# Fitting an antibody to the exposed loops of a rice cystatin

Exposed tryptophans and small nonpolar side chains offer a binder surface to bury, but the charged groups beside them need either partners or access to water. That was the problem posed by this site on the cystatin domain of cysteine proteinase inhibitor 1 from rice (Oryza sativa subsp. japonica). The binder was an antibody Fv, with its heavy chain (HC) and light chain (LC) each numbered sequentially. All structures and binding effects here were computed, and none was measured experimentally.

Target sequence: GGVEPVGNENDLHLVDLARFAVTEHNKKANSLLEFEKLVSVKQQVVAGTLYYFTIEVKEGDAKKLYEAKVWEKPWMDFKELQEFKPVD

Starting design: VH: EVQLVQSGAEVKKPGESLKISCKGSGYTFTEYFTGWVRQMPGKGLEWMGDILPVLDKIYYSEKFKVQVTISADKSISTAYLQWSSLKASDTAMYYCARSNGQLGAALDYWGQGTLVTVSS VL: DIVMTQTPLSLSVTPGQPASISCRSSQSLLASRGKNALHWYLQKPGQSPQLLIYEASKRYEGVPDRFSGSGSGTDFTLKISRVEAEDVGVYYCMQTRRLPYTFGQGTKVEIK

In silico complex, binder last:
Amino acid sequence: GGVEPVGNENDLHLVDLARFAVTEHNKKANSLLEFEKLVSVKQQVVAGTLYYFTIEVKEGDAKKLYEAKVWEKPWMDFKELQEFKPVD
Amino acid sequence: EVQLVQSGAEVKKPGESLKISCKGSGYTFTEYFTGWVRQMPGKGLEWMGDILPVLDKIYYSEKFKVQVTISADKSISTAYLQWSSLKASDTAMYYCARSNGQLGAALDYWGQGTLVTVSS
Amino acid sequence: DIVMTQTPLSLSVTPGQPASISCRSSQSLLASRGKNALHWYLQKPGQSPQLLIYEASKRYEGVPDRFSGSGSGTDFTLKISRVEAEDVGVYYCMQTRRLPYTFGQGTKVEIK
Repeated sequence: GGVEPVGNENDLHLVDLARFAVTEHNKKANSLLEFEKLVSVKQQVVAGTLYYFTIEVKEGDAKKLYEAKVWEKPWMDFKELQEFKPVD
Repeated sequence: EVQLVQSGAEVKKPGESLKISCKGSGYTFTEYFTGWVRQMPGKGLEWMGDILPVLDKIYYSEKFKVQVTISADKSISTAYLQWSSLKASDTAMYYCARSNGQLGAALDYWGQGTLVTVSS
Repeated sequence: DIVMTQTPLSLSVTPGQPASISCRSSQSLLASRGKNALHWYLQKPGQSPQLLIYEASKRYEGVPDRFSGSGSGTDFTLKISRVEAEDVGVYYCMQTRRLPYTFGQGTKVEIK
């Protein structure tokens, strides 16, 4: 299906997936971003769900926006970070 | 309407190659796993592996990993199961099926099956 | 691999009587979201399998309400409240909780 907005950025599961994205990025890139807030969520139903998060993080004293793509297969408790990049 | 249509029955000799096909229609083929299931004569069902074309993900059951190749052609909504060198023990009915993530990955639509006979 | 064990392997039922099929898994099929990754299929003679029940207890569209599924974790049951002639075939449970996906051995249901 198409990529569609999800209107619930306070959903605890979605926030947990966004935190997972930051944690995975930090491990992969050896960085120290701190999750601040889930700004927006879009989703695409693709054999599970592909989530497109906009996440506010803290890097040092600066707040920055990143985009993250997370693939979830909930029937097997699988999640995987597909992409993590800054918003200019 | 959702359909999976498989290529026709095959009669082969040991050592020959074979590629069988599964064409999906009535849905966005690339956004679902297409799985392959073997049924040996008089036996139960065995899951062989699957492919998710949109993300280029292919999974194999370890039993079948070195025996077959799973692939897809997105442009014609078709998945393939392929042997480079058939054995008599490959004689079986082979089904393709659509895995539906909204149903916990249940196989909600199945092809009609392709009977492969390998005679020594 | 998760081993799926069905009992009985064969069942002969008088028309109109209930039938019950058990499926046990070697590991829990319960995912963290509270859903069991356990599905039931029927393969009628000479046909492809067809989905009956998904996620342990949910009937697939078009499946008669005489079919019901129950259970959680490692023990699951498929029930047919009144067996009809069209229900003859082999029933399989299948898990999708962990790769590789695996089926039970099948339960053959016949009318006597």

In the starting model, HC Phe33 and Leu52 lay against target Ala47 and Trp71, while the LC and HC Ala105 gathered around target Trp75 and Met76. Salt bridges reached target Glu72, Asp77 and Glu80. Each candidate was built on the current lead, initially this design, and compared with it.

## LC Ala37 to Leu

Changing LC Ala37 to Leu, in CDR-L1, gave a candidate predicted to bind more weakly, so the current lead stayed. Alanine had only grazed target Trp75, whereas leucine packed against it. HC Phe33 also gained contact with that ring, but LC Arg97 lost its packing against target Met76 and Asp77, and HC Gln102 left target Val45. Leucine may have filled the gap at its neighbours' expense.

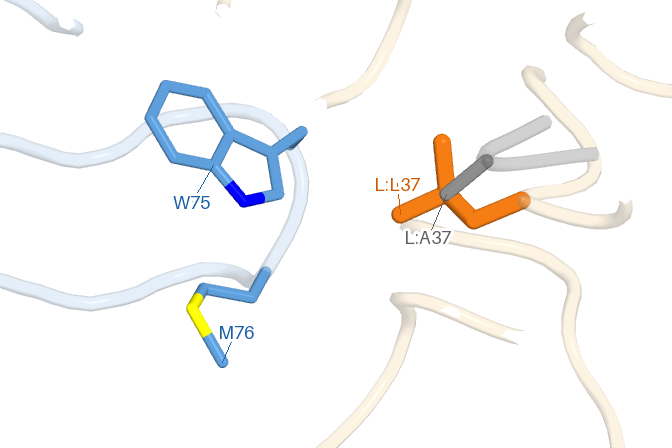
LC Ala37 (gray) to Leu (orange) is shown beside target Trp75 and Met76 (blue). Throughout, dashed lines are the polar contacts of just the one model drawn; the text goes by what most predictions agree on, which may be fewer bonds.

## LC Arg33 to Glu

Predicted binding was about the same after mutating LC Arg33 to Glu, and the change was not kept. This CDR-L1 arginine had hydrogen-bonded to target His13 and formed a salt bridge with target Glu72. Glutamate gave up both and put a like charge near Glu72. The tolerance suggested that these contacts contributed little overall, as often happens where water competes for charged groups.

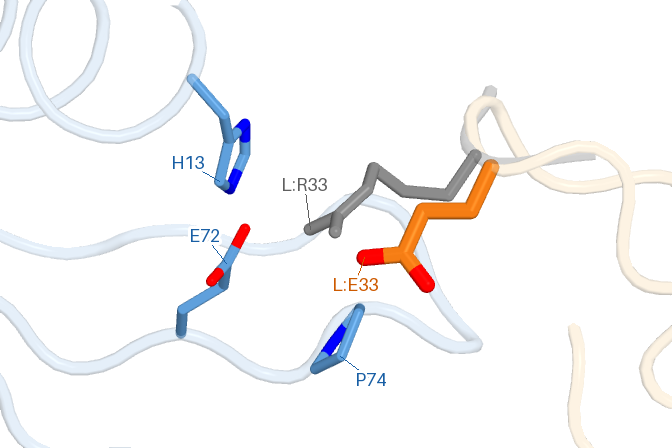
LC Arg33 to Glu is shown with target His13, Glu72 and Pro74.

## HC Glu31 to Gly and HC Leu52 to Ile

The candidate combining HC Glu31 to Gly with HC Leu52 to Ile was predicted to bind more weakly and was set aside. In CDR-H1, glycine kept the backbone hydrogen bond with target Ala47 but lost the side-chain bond to target Gly1. In CDR-H2, isoleucine still touched Ala47 but no longer target Trp71, which HC Tyr59 now contacted. Either loss, or glycine's flexibility, could have been responsible.

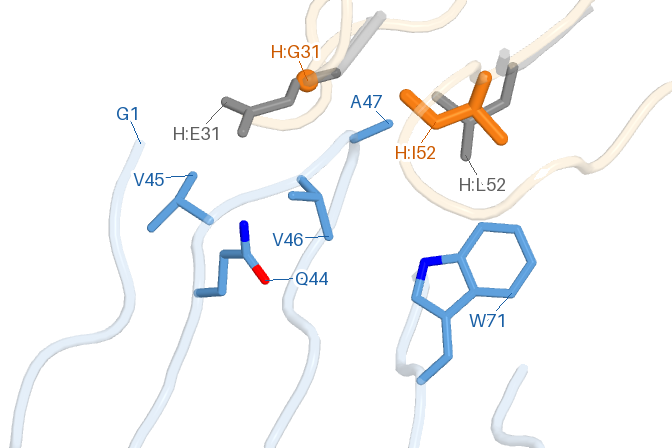
HC Glu31 to Gly and HC Leu52 to Ile are shown with target Gly1, Gln44 through Ala47, and Trp71.

## LC Tyr101 to Trp

Mutating LC Tyr101 to Trp, in CDR-L3, left predicted binding essentially unchanged, and tyrosine stayed. The hydrogen bond to target Trp75 gave way to packing against target Met76, while LC Leu99 lost its own contact with that methionine. The larger ring seemed to redistribute contacts without a net gain.

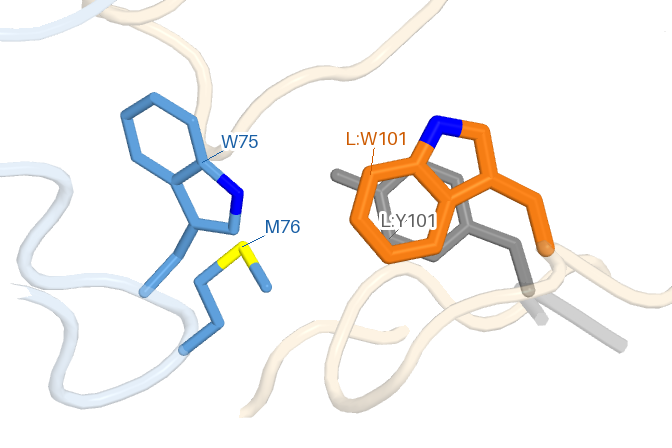
LC Tyr101 to Trp appears beside target Trp75 and Met76.

## LC Ser32 to His

With LC Ser32 changed to His, the Fv was predicted to bind about as tightly as the current lead, which was retained. Both residues made backbone and side-chain hydrogen bonds from CDR-L1 to target Asp77. Histidine also rested against the aspartate, but extra contact with a small charged group apparently added little.

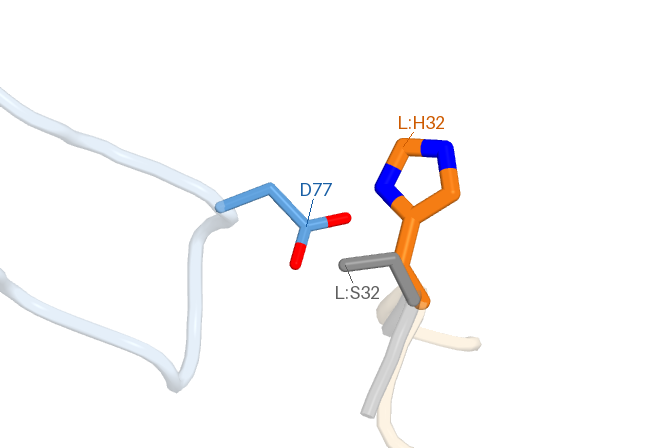
LC Ser32 to His is drawn with target Asp77.

## HC Ala105 to Gly

HC Ala105 to Gly, in CDR-H3, made no clear difference to predicted binding and was not carried forward. Removing the methyl group left only a glancing contact with target Trp75. LC Tyr101 also traded its hydrogen bond to Trp75 for contact with target Met76, and HC Glu31 gained a bond to target Gln44. These changes may have offset one another.

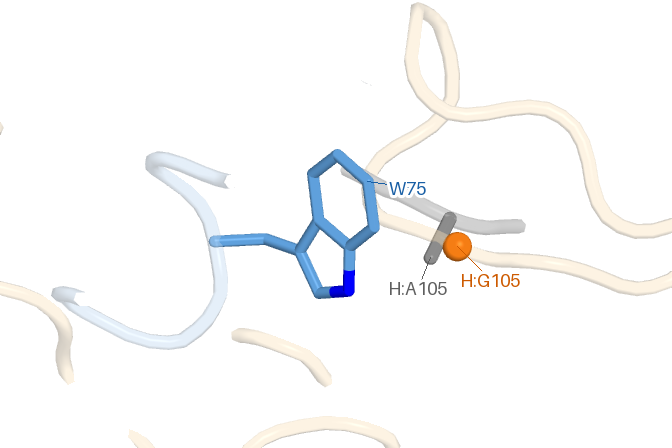
HC Ala105 to Gly appears next to target Trp75.

## HC Gly101 to Val and LC Thr96 to Val

Together, HC Gly101 to Val and LC Thr96 to Val produced a candidate predicted to bind more weakly, and neither was kept. Both CDR3 positions went from brushing target Trp75 to packing against it, and HC Val101 also met target Ala47. HC Gln102 lost contact with target Val45. The added packing did not explain the result; possibly CDR-H3 needed glycine's backbone freedom, or the threonine hydroxyl had a structural role.

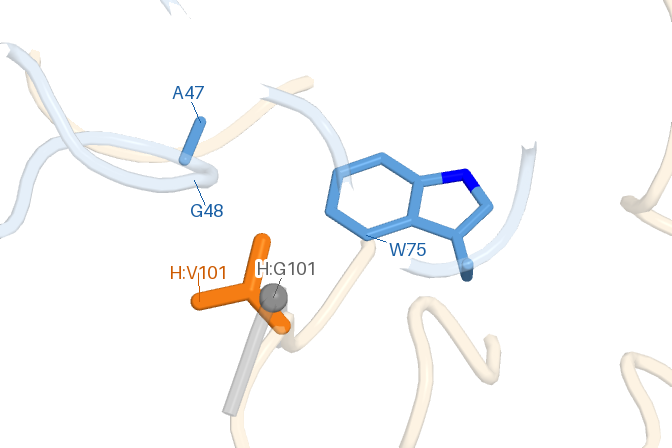
HC Gly101 to Val is shown with target Ala47, Gly48 and Trp75.

## HC Gly101 to Phe and LC Arg33 to Phe

An Fv carrying HC Gly101 to Phe and LC Arg33 to Phe was predicted to bind more weakly, leaving the current lead in place. HC Phe101 reached target Val45, Ala47, Gly48 and Trp75, while LC Phe33 lost arginine's polar contacts and scarcely met target His13. HC Gln102 and LC Arg97 both lost packing. Since LC position 33 had tolerated glutamate, suspicion fell on replacing the glycine, although that mutation was never tested alone.

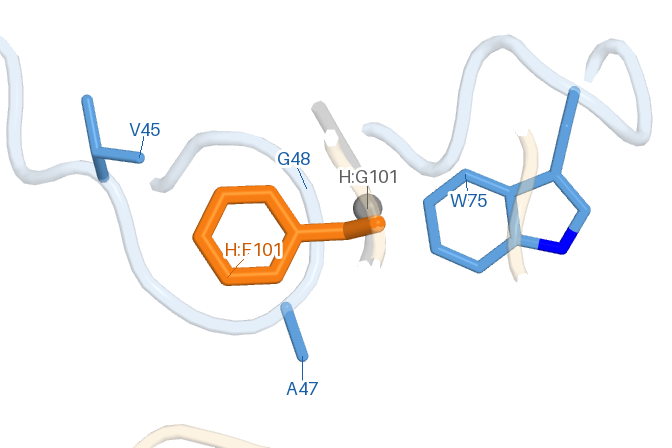
HC Gly101 to Phe is drawn with target Val45, Ala47, Gly48 and Trp75.

## LC Tyr101 to Leu

The candidate with LC Tyr101 changed to Leu was predicted to bind slightly more tightly and became the current lead. Leucine gave up the hydrogen bond to target Trp75 and only skimmed target Met76. Elsewhere, HC Glu31 bonded to target Gln44 and HC Leu52 reached target Val46. Those gains had also appeared with tryptophan here, so the contacts did not fully explain the improvement. A smaller side chain may have let the surfaces settle more easily.

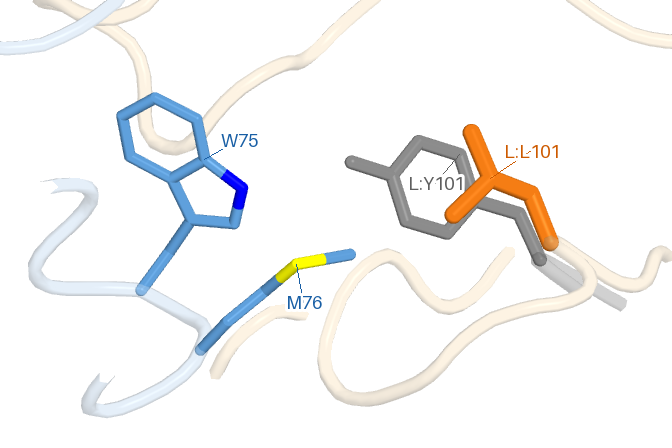
LC Tyr101 to Leu appears with target Trp75 and Met76.

## LC Ala37 to Ile

After mutation of LC Ala37 to Ile, the Fv was predicted to bind a little more tightly, and Ile37 joined LC Leu101 in the current lead. Isoleucine turned a marginal contact with target Trp75 into packing. LC Arg97 regained contact with target Met76, although the HC lost contacts with target Val45 and Val46.

Leucine at LC position 37 had also reached Trp75, but with a loss of Arg97 packing. Isoleucine branches closer to the backbone and may have fitted the space better. However, only isoleucine was tested alongside LC Leu101, so context could also have mattered.

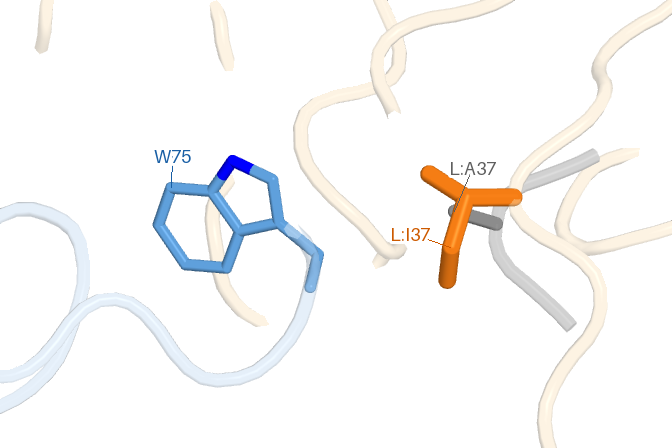
LC Ala37 to Ile is shown beside target Trp75.

## LC Arg97 to Glu

LC Arg97 to Glu, in CDR-L3, yielded a candidate predicted to bind more weakly, so arginine stayed. It had packed against target Met76, hydrogen-bonded to that residue's backbone and formed a salt bridge with target Asp77. Glutamate lost all of this and placed a negative charge near Asp77. With no other contacts changing, local chemistry was the likely cause. The same reversal at LC position 33 had been tolerated, so a salt bridge alone was a poor guide to importance.

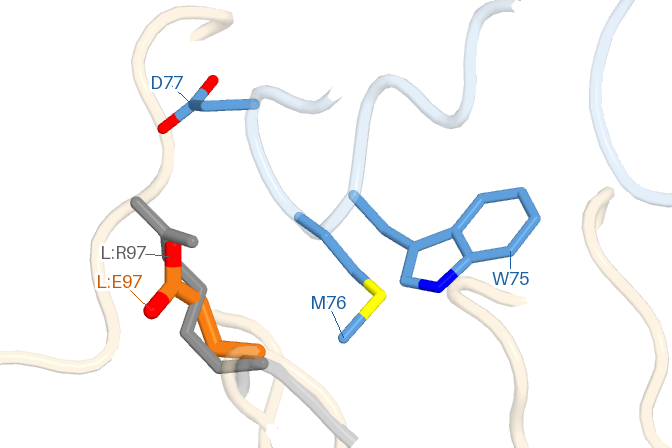
LC Arg97 to Glu is drawn with target Trp75, Met76 and Asp77.

## LC Ala31 to Lys

With LC Ala31 mutated to Lys, the Fv was predicted to bind more weakly, though with some doubt, and the mutation was dropped. In the current lead, this CDR-L1 alanine lightly touched target Pro74, Trp75 and Asp77. Lysine packed against Pro74 and Trp75, but LC Arg33 lost its contacts with target Glu72 and Pro74, and LC Arg97 its packing against target Met76. The long, positive side chain may have crowded or repelled the arginines.

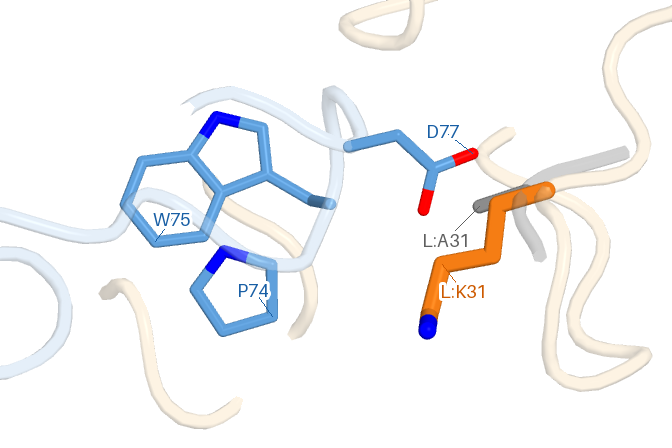
LC Ala31 to Lys appears with target Pro74, Trp75 and Asp77.

## HC Gly104 to Ser and LC Ala31 to Asn

Pairing HC Gly104 to Ser with LC Ala31 to Asn left predicted binding about level, and neither was adopted. Both original residues had made only faint contacts. The CDR-H3 serine now packed against target Trp75, and the asparagine hydrogen-bonded to the backbone of target Pro74 and Trp75. The new contacts may only have repaid the cost of stripping water from polar groups.

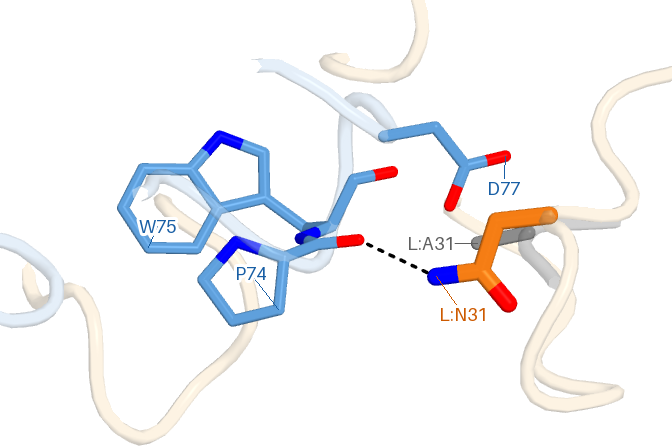
LC Ala31 to Asn is shown with target Pro74, Trp75 and Asp77.

## HC Val54 to Phe and HC Gln102 to Glu

The candidate combining HC Val54 to Phe with HC Gln102 to Glu was predicted to bind more tightly, and both mutations were carried forward. In CDR-H2, valine had contacted target Val46, whereas phenylalanine covered target Gln44 as well. HC Leu52 also regained contact with Val46. In CDR-H3, glutamine had no persistent target contact in the current lead, and glutamate just grazed target Val45. The broader aromatic surface offered a plausible explanation, but neither mutation was tested separately.

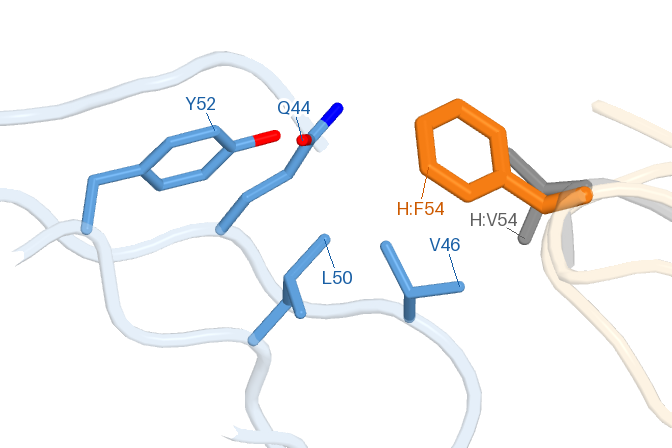
HC Val54 to Phe is drawn with target Gln44, Val46, Leu50 and Tyr52.

## The resulting design and what the predictions favored

The best design carried LC Tyr101 to Leu, LC Ala37 to Ile, HC Val54 to Phe and HC Gln102 to Glu. It was predicted to bind far more tightly than the starting Fv, with a confidently modelled interface.

Final design: VH: EVQLVQSGAEVKKPGESLKISCKGSGYTFTEYFTGWVRQMPGKGLEWMGDILPFLDKIYYSEKFKVQVTISADKSISTAYLQWSSLKASDTAMYYCARSNGELGAALDYWGQGTLVTVSS VL: DIVMTQTPLSLSVTPGQPASISCRSSQSLLASRGKNILHWYLQKPGQSPQLLIYEASKRYEGVPDRFSGSGSGTDFTLKISRVEAEDVGVYYCMQTRRLPLTFGQGTKVEIK

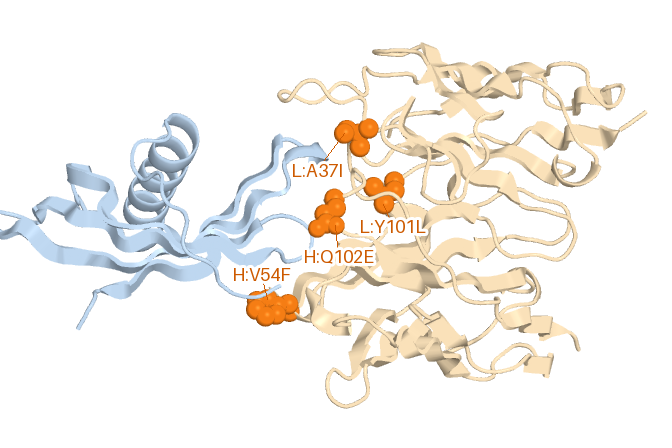
The final complex is shown with the target in pale blue, the binder in pale orange and the mutated side chains as orange spheres.

The predictions favored nonpolar cover over two patches. HC Phe33, Leu52, Phe54 and Leu55 covered the patch formed by target Val46, Ala47 and Trp71. Aliphatic residues, including LC Ile37, LC Leu99 and HC Ala105, met target Trp75 and Met76, with leucine slightly preferred to tyrosine at LC position 101.

Among polar contacts, the clearest preference was for arginine over glutamate at LC position 97, facing target Asp77. Serine or histidine at LC position 32 could hydrogen-bond to that aspartate, and LC position 33 tolerated either charge. HC Glu31 bonded to target Gly1 and Ala47, while the salt bridge from HC Lys57 to target Glu80 went untested.

The predictions argued against an acid at LC position 97, leucine at LC position 37 in the starting background, and probably lysine at LC position 31. Paired mutations also counselled caution about enlarging HC Gly101 or replacing HC Glu31 and Leu52 together. Around target Trp75, extra contact alone was not enough, and the favored side chains appeared to be those that fitted without disturbing LC Arg97.